Engineer: The surface this antibody Fv covers is a patch of helix and loop on a putative acyl carrier protein homolog from Mycoplasmatota.

The target sequence is: MNVRDVILKELRKFSNKEISDDSNIKDLNIDSLDLLQLVVTLEKNMQISISDEELLSIKTVKDIINIINKKKN

The starting Fv is: VH: EVKLEESGGGLVQPGGSMKLSCVASGFEVGDEYMNWVRQSPEKGLEWVAEIKPKKKGGGTHYAESVKGRFTISRDDSKSSVYLQMNNLRPEDTGIYYCTRFGFWAFDYWGQGTLVTVSA VL: DIVLTQSPASLAVSLGQRATISCRASESVKLHTLSFLNWFQQKPGQPPKLLIYSASYLESGVPARFSGSGSGTDFSLNIHPMEEDDIAMYFCQQIKSLPVTFGGGTKLEIK

The predicted pose of the binder on its target:
């Protein structure tokens, strides 16, 4: 399963709305605690570390995808 | 543009009741953590109550000093948040702000409505 | 409840100089890697205005002369260079735990 598919799978646990790469996290009814939980889950599943600066920069689904992709390569 | 406007404050005697209203625009009140915070010269800024987004169950929390006397509520069709205040005490005197908890902080505040509890 | 202690209660600073306001929490306001400590400015007759969130991150539209630092329990707000527009009350706030609590405030004036 590629990075994008994993991220979308985790996001669907929080929102039943239609999700695209341009979707704003806040518009998906994901609050800051949900985002922290998502990040902890992604860090564990992908064996990566997401910095505070990266975490606070997240606004869209694409932002999450880009951060994870940078960590993998 | 996000705006919050409080109303309903005024003079009330101890033991009395009052209902504050907050009209929101630029966002859906049912999708956000909505809060009341009050301010007095003696106690400064005090958080009073929260109501959670509908998606998070719509639950409420209260400061210990107001628990059992105050009730926060929301009417999504009127884009409004309310604070019902019963058995008011002189120490409840202050400016009451409606405020939104954004993603990381309380990012928008109304102008406030003054509540004076005095004989 | 997490108690926030601000110091000083009042501060006078010359134009162009540095103002430093301290906030100490009675217990850590850190969750995961983030410190849930915010700073607000309040001018007479106005509601509080958010300046800094998560200890050190500037809210959109806030001038770069404002900065925040600290982690866990000890935090500072810095204003450099001091300008007339910065005359106000300043409050720290923690949002790590309910009840949300605020510092007692610091009055900032021009010397």
């Amino acid at each position: 399963m590629n990075v994008r598919d994993v991220i979308l799978k985790e996001l669907r646990k929080f929102s039943n709305k239609e999700i695209s790469d341009d979707s704003n996290i806040k518009d998906l009814n994901i609050d800051s605690l949900d985002l922290l939980q998502l990040v902890v889950t992604l860090e564990k599943n992908m064996q990566i570390s997401i910095s505070d600066e990266e975490l606070l920069s997240i606004k869209t689904v694409k932002d999450i995808i880009n951060i994870i992709n940078k960590k993998k390569n | 543009e996000v705006k919050l406007e409080e109303s309903g404050g005024g003079l009330v005697q101890p033991g009395g009741s009052m209902k504050l209203s907050c009209v929101a625009s630029g966002f859906e009140v049912g999708d956000e953590y909505m809060n009341w915070v009050r301010q007095s010269p003696e106690k400064g800024l005090e958080w009073v109550a929260e109501i959670k987004p509908k998606k998070k169950g719509g639950g409420t929390h209260y400061a210990e000093s107001v628990k059992g006397r105050f009730t926060i509520s929301r009417d999504d069709s009127k884009s409004s948040v309310y604070l019902q205040m019963n058995n008011l005490r002189p120490e409840d005197t202050g400016i009451y702000y409606c405020t939104r908890f954004g993603f990381w902080a309380f990012d928008y505040w109304g102008q406030g409505t003054l509540v004076t509890v005095s004989a | 409840d997490i108690v926030l202690t601000q110091s000083p209660a009042s501060l006078a600073v010359s134009l162009g100089q540095r103002a430093t306001i301290s906030c100490r929490a009675s217990e850590s306001v850190k969750l995961h890697t983030l410190s849930f400590l915010n700073w607000f400015q309040q001018k007479p007759g106005q509601p509080p205005k958010l300046l800094i969130y998560s200890a050190s991150y500037l809210e959109s539209g806030v001038p770069a002369r404002f900065s925040g630092s600290g982690s866990g329990t000890d935090f500072s707000l810095n204003i450099h260079p001091m300008e007339e527009d910065d005359i106000a009350m300043y409050f720290c706030q923690q949002i790590k735990s309910l009840p949300v609590t605020f510092g007692g405030g610091t009055k900032l004036e021009i010397k």

How do they meet?

Analyst: The structures and binding effects here all come from evaluating computer models, not from measurement. Numbering is sequential along each chain, with no antibody scheme.

Heavy-chain CDR-H1 and CDR-H2 face a polar stretch containing target Lys26, Asn29, Asp31 and Asp34. In CDR-H3, heavy-chain Phe103 and Trp104 lie against target Ser32 and Leu35. The light-chain loops cover target Val40, Asp52, Leu55 and Leu56.

Engineer: What does heavy-chain Lys55→Gly do in CDR-H2?

Analyst: It gives a predicted gain and becomes the current lead. The lysine rests against target Asn29, which glycine only grazes. However, neighbouring heavy-chain Lys56 gains a hydrogen bond to the target Asn29 backbone and contact with target Asp31, and light-chain Leu31 meets target Leu36. Glycine may let the loop settle more favorably.

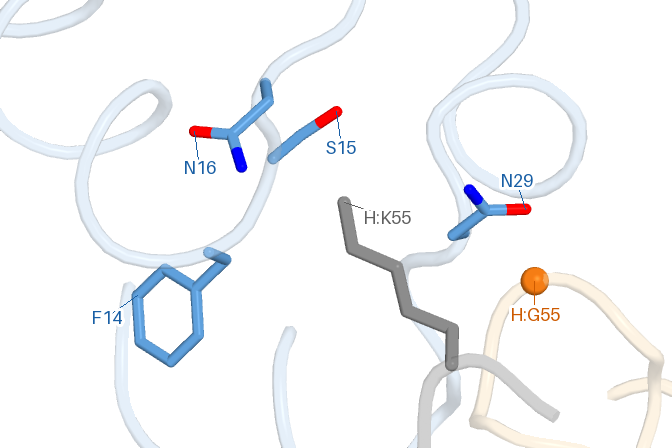
Heavy-chain Lys55→Gly is shown near target Asn16 and Asn29, with the old side chain gray, the new residue orange and target residues blue. Here and below, any dashes link polar atoms that lie close in one sampled model; some don't hold up in repeat predictions, and the text doesn't count them.

Engineer: How about heavy-chain Lys56→His/light-chain His32→Asn?

Analyst: That is a large predicted loss. In the current lead, heavy-chain Lys56 forms a salt bridge with target Asp34, while light-chain His32 in CDR-L1 touches target Leu36 and Val40 and hydrogen-bonds to Glu43. The variant cannot be placed reliably. A mostly neutral histidine would probably replace the lysine poorly, but either substitution could be responsible.

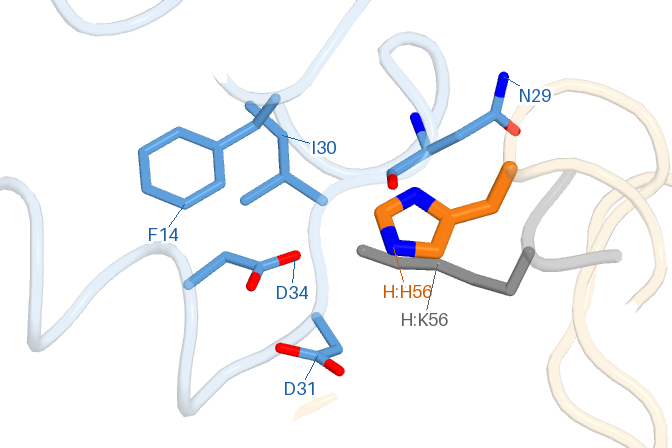
Heavy-chain Lys56→His is shown with target Asn29, Asp31 and Asp34.

Engineer: And heavy-chain Gly55→Asn/Phe103→Ile?

Analyst: By the model, this variant is far less likely to bind. Heavy-chain Phe103 nestles among target Ile25, Lys26, Ile30, Asp31, Ser32 and Leu35, with its backbone hydrogen-bonded to that serine. Branched isoleucine may not fill the space as a flat ring does, though the new geometry is uncertain and the glycine changes too.

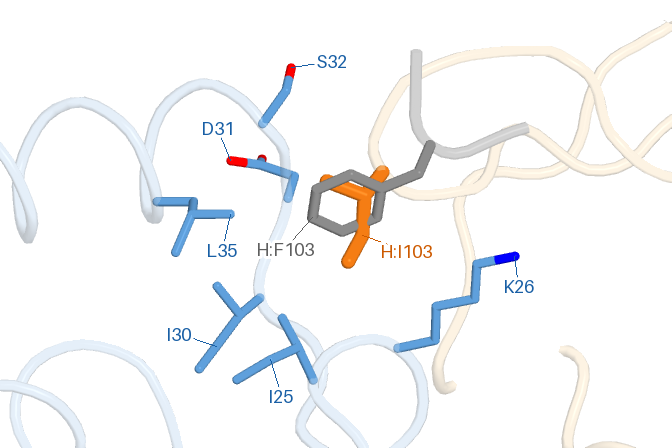
Heavy-chain Phe103→Ile is shown with target Ile25, Ile30, Ser32 and Leu35.

Engineer: What happens with heavy-chain Phe103→Ser/light-chain Phe36→Tyr?

Analyst: A large loss is predicted. Serine removes the ring from that same site, and tyrosine adds a hydroxyl where light-chain Phe36, in CDR-L1, touches target Leu36. Both put polar groups near hydrophobic surface, a plausible cost, but no dependable structure emerges to show it.

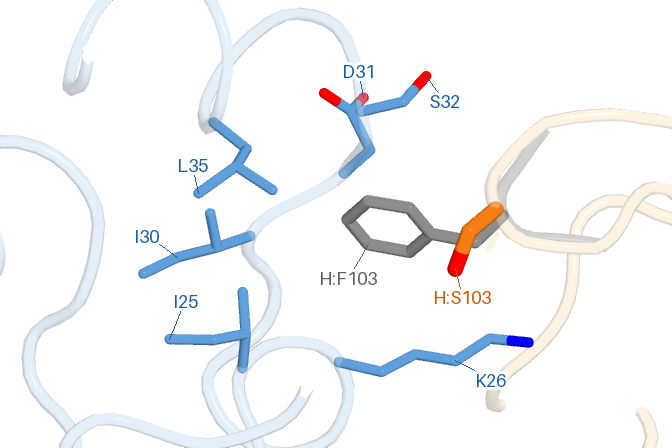
Heavy-chain Phe103→Ser appears beside target Lys26, Ile30 and Leu35.

Engineer: What about heavy-chain Gly102→Glu/light-chain Tyr57→Asn?

Analyst: The pair brings a predicted loss. In CDR-H3, glutamate makes a salt bridge with target Lys26, which glycine hardly reaches. In CDR-L2, asparagine gives up most of tyrosine's contact with target Leu56. The lost packing may outweigh the new charge pair, or CDR-H3 may need glycine's flexibility.

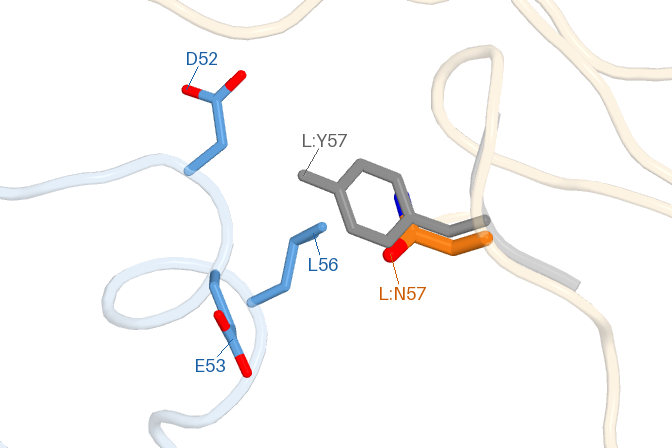
Light-chain Tyr57→Asn is shown with target Asp52, Glu53 and Leu56.

Engineer: How does heavy-chain Gly55→Glu fare?

Analyst: It is less likely to bind than the current lead, by the model. Glutamate leans on target Asn29 and forms a salt bridge with target Lys17, both beyond what glycine offers, so the contacts do not explain the result.

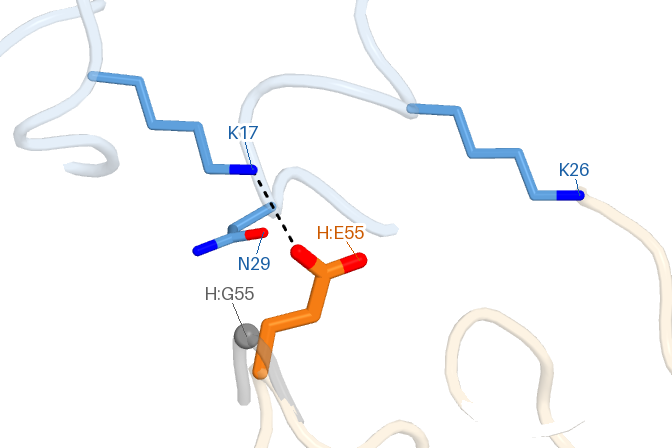
Heavy-chain Gly55→Glu is shown with target Lys17, Lys26 and Asn29.

Engineer: And heavy-chain Gly55→Asn alone?

Analyst: This is also a predicted loss. Asparagine touches and hydrogen-bonds to target Asn29, but light-chain His32 loses its hydrogen bond to target Glu43. Lysine, glutamate and asparagine all trail glycine despite touching the target more, suggesting that small size or backbone freedom matters here.

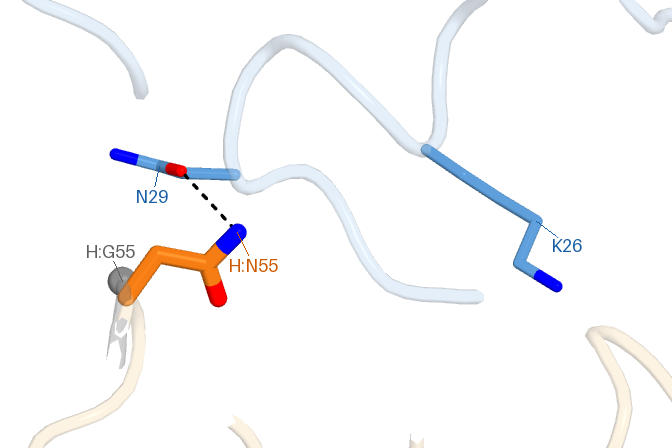
Heavy-chain Gly55→Asn appears beside target Lys26 and Asn29.

Engineer: What comes of heavy-chain Pro53→Met/light-chain Tyr57→Phe?

Analyst: A predicted gain, so both join heavy-chain Gly55 in the current lead. The CDR-H2 proline has no consistent target contact, whereas flexible methionine reaches target Asn29 and Asp31. Phenylalanine, lacking tyrosine's hydroxyl, keeps target Leu56 and also lies against Asp52 and Glu53.

Hydrogen bonds from heavy-chain Lys56 to target Asn29 and from light-chain His32 to target Glu43 disappear. Broader packing seems to compensate, though neither substitution can be credited alone.

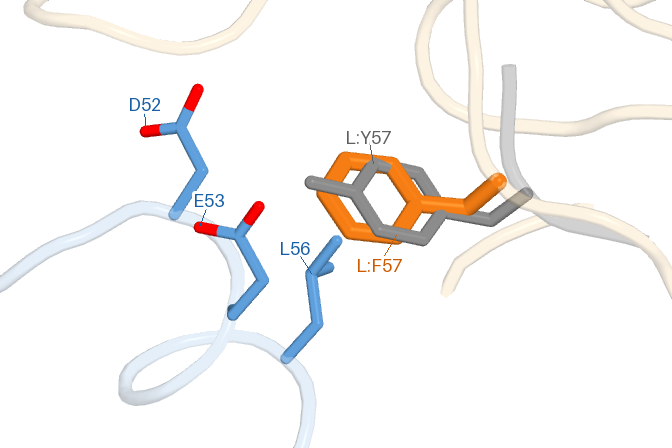
Light-chain Tyr57→Phe is shown with target Asp52, Glu53 and Leu56.

Engineer: How about heavy-chain Trp104→Phe/light-chain Phe57→Tyr?

Analyst: The model makes this variant much less likely to bind. Tryptophan spans target Ser32, Leu35, Leu55 and Leu56, and the smaller ring loses Leu35 and Leu55. The restored tyrosine loses target Asp52. Heavy-chain Met53 picks up target Ile30, apparently too little to offset the thinner packing.

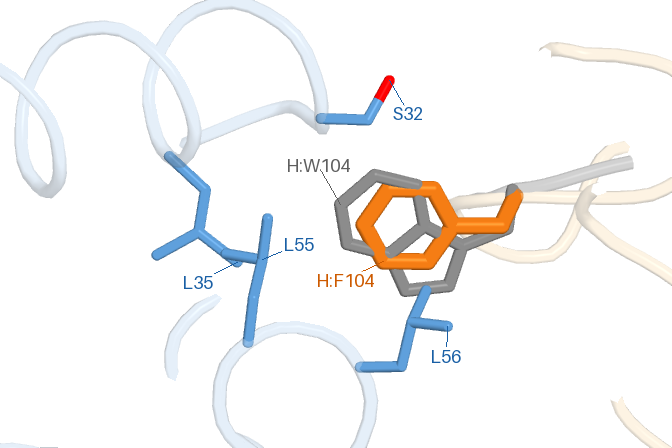
Heavy-chain Trp104→Phe is shown with target Ser32, Leu35, Leu55 and Leu56.

Engineer: What does heavy-chain Lys56→Asp do?

Analyst: It causes a large predicted loss on its own. The lysine pairs with target Asp34, and without it the model finds no convincing arrangement. A negative charge facing target Asp31 and Asp34 probably turns attraction into repulsion.

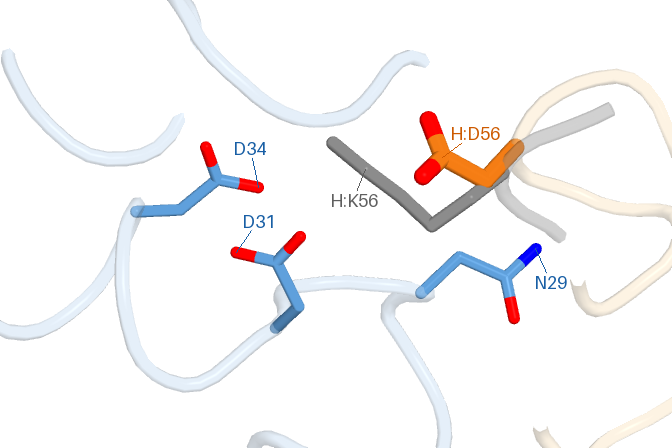
Heavy-chain Lys56→Asp appears beside target Asn29, Asp31 and Asp34.

Engineer: And light-chain Tyr53→Trp, in the framework?

Analyst: The prediction is a loss. Either ring contacts target Leu56. Light-chain His32 regains its hydrogen bond to target Glu43, but heavy-chain Trp104 loses target Leu55, so the extra bulk may disturb nearby packing.

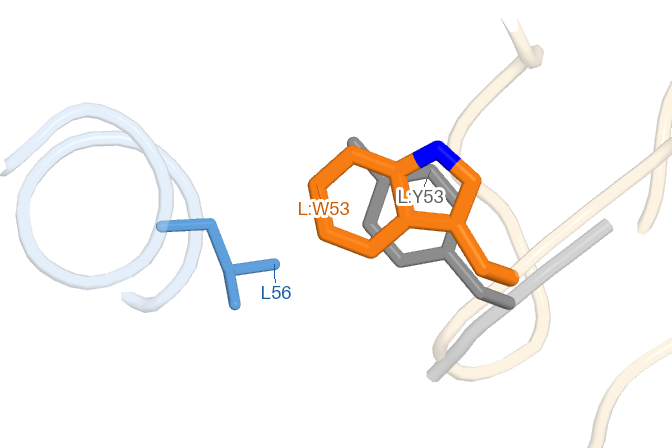
Light-chain Tyr53→Trp is shown with target Leu56.

Engineer: What about heavy-chain Glu32→Asp/light-chain Ser54→Ala?

Analyst: This variant is more likely to bind, by the model, and becomes the current lead. In CDR-H1, the shorter acid keeps the salt bridge to target Lys26. In CDR-L2, alanine only brushes target Leu56, as serine does. These unchanged contacts leave the gain unexplained.

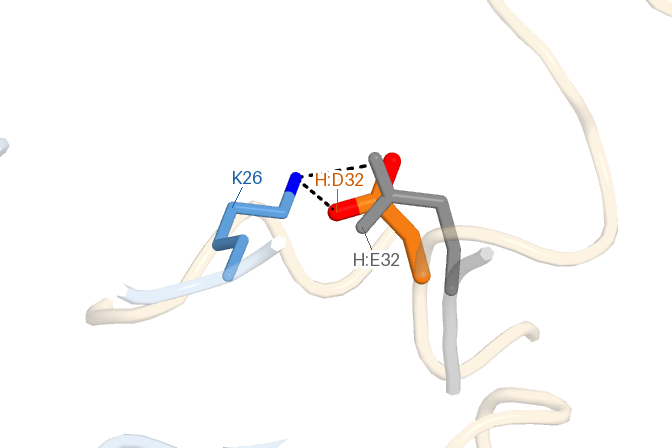
Heavy-chain Glu32→Asp is shown with target Lys26.

Engineer: How does heavy-chain Lys56→Gly/Trp104→Tyr compare?

Analyst: It shows a large predicted loss. Glycine removes the charge that pairs with target Asp34, and tyrosine offers a smaller, more polar ring to target Leu55 and Leu56. Both could hurt, but the modelled complex is too uncertain to reveal new contacts.

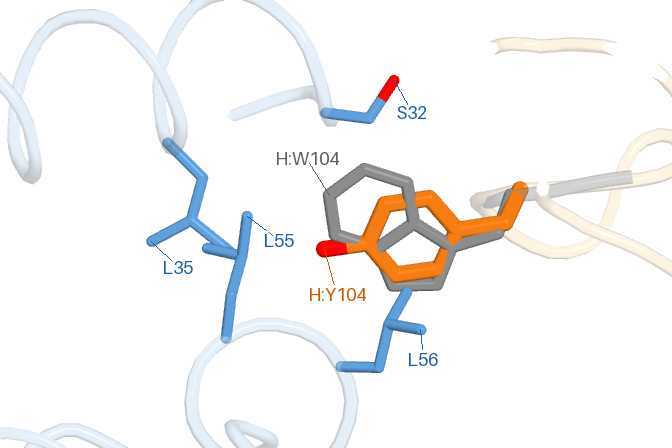
Heavy-chain Trp104→Tyr appears beside target Ser32, Leu35, Leu55 and Leu56.

Engineer: And heavy-chain Met53→Pro/Gly55→Lys?

Analyst: Restoring these starting residues makes binding far less likely, by the model. Proline gives up methionine's contacts with target Asn29, Ile30 and Asp31, while lysine again rests on that asparagine. Heavy-chain Trp104 gains target Leu35 and light-chain Ala54 settles against target Leu56, without rescuing the variant. This supports keeping methionine and glycine together in CDR-H2.

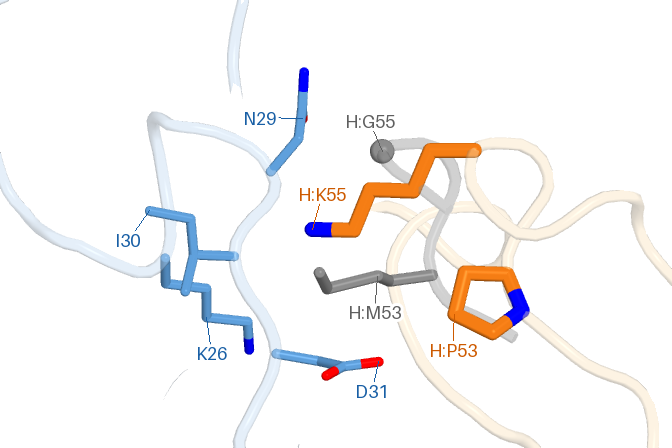
Heavy-chain Met53→Pro/Gly55→Lys is shown with target Lys26, Asn29, Ile30 and Asp31.

Engineer: What happens with heavy-chain Asp31→Asn/Tyr33→Trp, in CDR-H1?

Analyst: A predicted loss follows. Heavy-chain residue 31 only skims target Lys26 in either form. Tryptophan lacks tyrosine's hydroxyl and loses the hydrogen bond to target Asp31, and heavy-chain Lys56 stops resting against that same aspartate. Poorer engagement there is a plausible cause, although the substitutions are not separated.

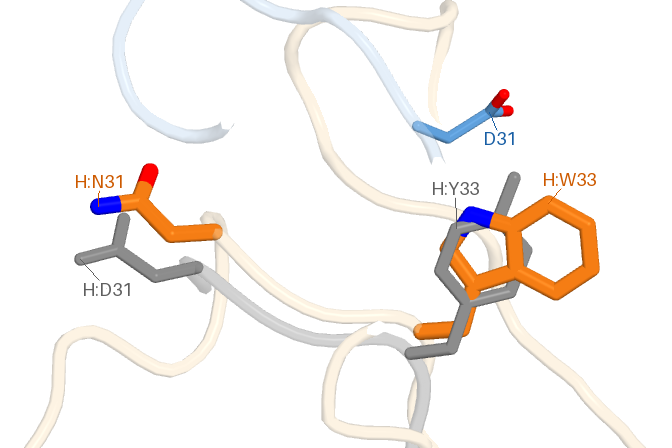
Heavy-chain Asp31→Asn/Tyr33→Trp is shown with target Asp31.

Engineer: How about heavy-chain Gly55→Tyr/Phe103→Tyr?

Analyst: By the model, it is less likely to bind. Heavy-chain Tyr55 contacts target Asn29, and heavy-chain Tyr103 keeps phenylalanine's contacts while adding hydrogen bonds to the backbone of target Ile30 and Asp31. However, heavy-chain Met53 loses target Asn29 and Asp31. Replacing glycine may crowd the methionine, so the effect of Tyr103 alone remains open.

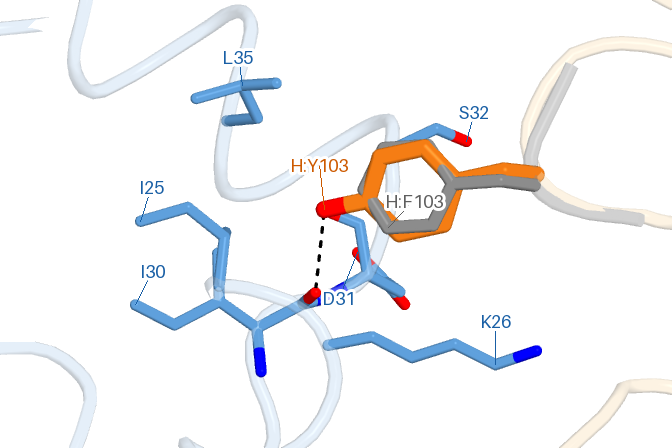
Heavy-chain Phe103→Tyr is shown with target Ile30, Asp31, Ser32 and Leu35.

Engineer: What does heavy-chain Phe103→Leu/light-chain Thr33→Arg do?

Analyst: It gives a predicted loss. Leucine keeps most of phenylalanine's contacts but not target Lys26. In CDR-L1, arginine replaces threonine's hydrogen bond to target Asp52 with salt bridges to target Glu43 and Asp52, plus hydrogen bonds to the backbone of target Ile50 and Ser51.

Packing shifts elsewhere too. Target Leu36 trades light-chain Leu31 for light-chain Leu34 and heavy-chain Trp104, heavy-chain Asp32 presses against target Lys26, and light-chain His32 loses target Val40. The missing ring or this rearrangement may cost more than the new bonds return.

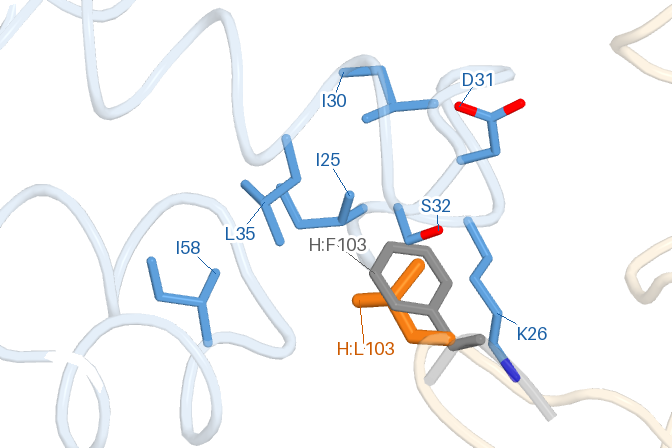
Heavy-chain Phe103→Leu appears beside target Lys26, Asp31, Ser32 and Leu35.

Engineer: Which design is best overall?

Analyst: The one carrying heavy-chain Glu32→Asp/Pro53→Met/Lys55→Gly and light-chain Ser54→Ala/Tyr57→Phe. It shows a large predicted gain over the start, with moderate confidence in its modelled interface.

Its sequence is: VH: EVKLEESGGGLVQPGGSMKLSCVASGFEVGDDYMNWVRQSPEKGLEWVAEIKMKGKGGGTHYAESVKGRFTISRDDSKSSVYLQMNNLRPEDTGIYYCTRFGFWAFDYWGQGTLVTVSA VL: DIVLTQSPASLAVSLGQRATISCRASESVKLHTLSFLNWFQQKPGQPPKLLIYAASFLESGVPARFSGSGSGTDFSLNIHPMEEDDIAMYFCQQIKSLPVTFGGGTKLEIK

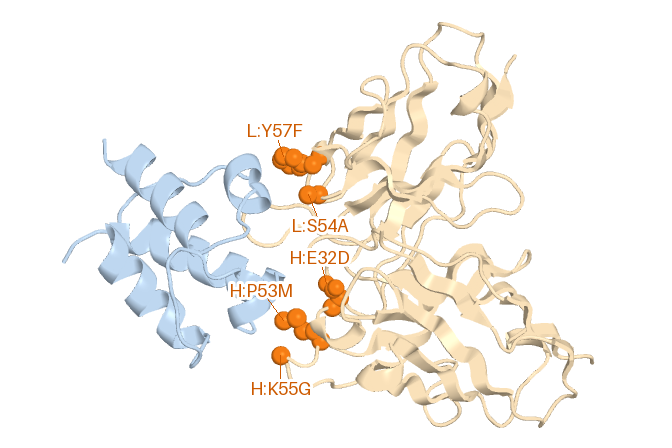
The whole final complex shows the target in pale blue and the binder in pale orange, with side chains that differ from the start as orange spheres.

Engineer: So what does this target want from a binder?

Analyst: At the centre, the predictions favor broad aromatic side chains: heavy-chain Phe103 against target Ser32 and Leu35, and heavy-chain Trp104 against target Leu55 and Leu56. Light-chain Leu34, Tyr53 and Phe57 complete the cover over that Leu56.

Along the polar stretch, they favor a positive charge at heavy-chain 56 for target Asp34, an acid at heavy-chain 32 for target Lys26, and tyrosine's hydrogen bond from heavy-chain 33 to target Asp31. CDR-H2 does best with a flexible hydrophobic side chain at heavy-chain 53 and glycine at 55.

They disfavor an acid at heavy-chain 56, larger residues at heavy-chain 55 and tryptophan at light-chain 53. Shrinking either central aromatic also looks unfavorable, though that evidence comes only from paired substitutions. Extra salt bridges and hydrogen bonds do not by themselves bring a predicted gain, so each is best judged alongside the packing around it.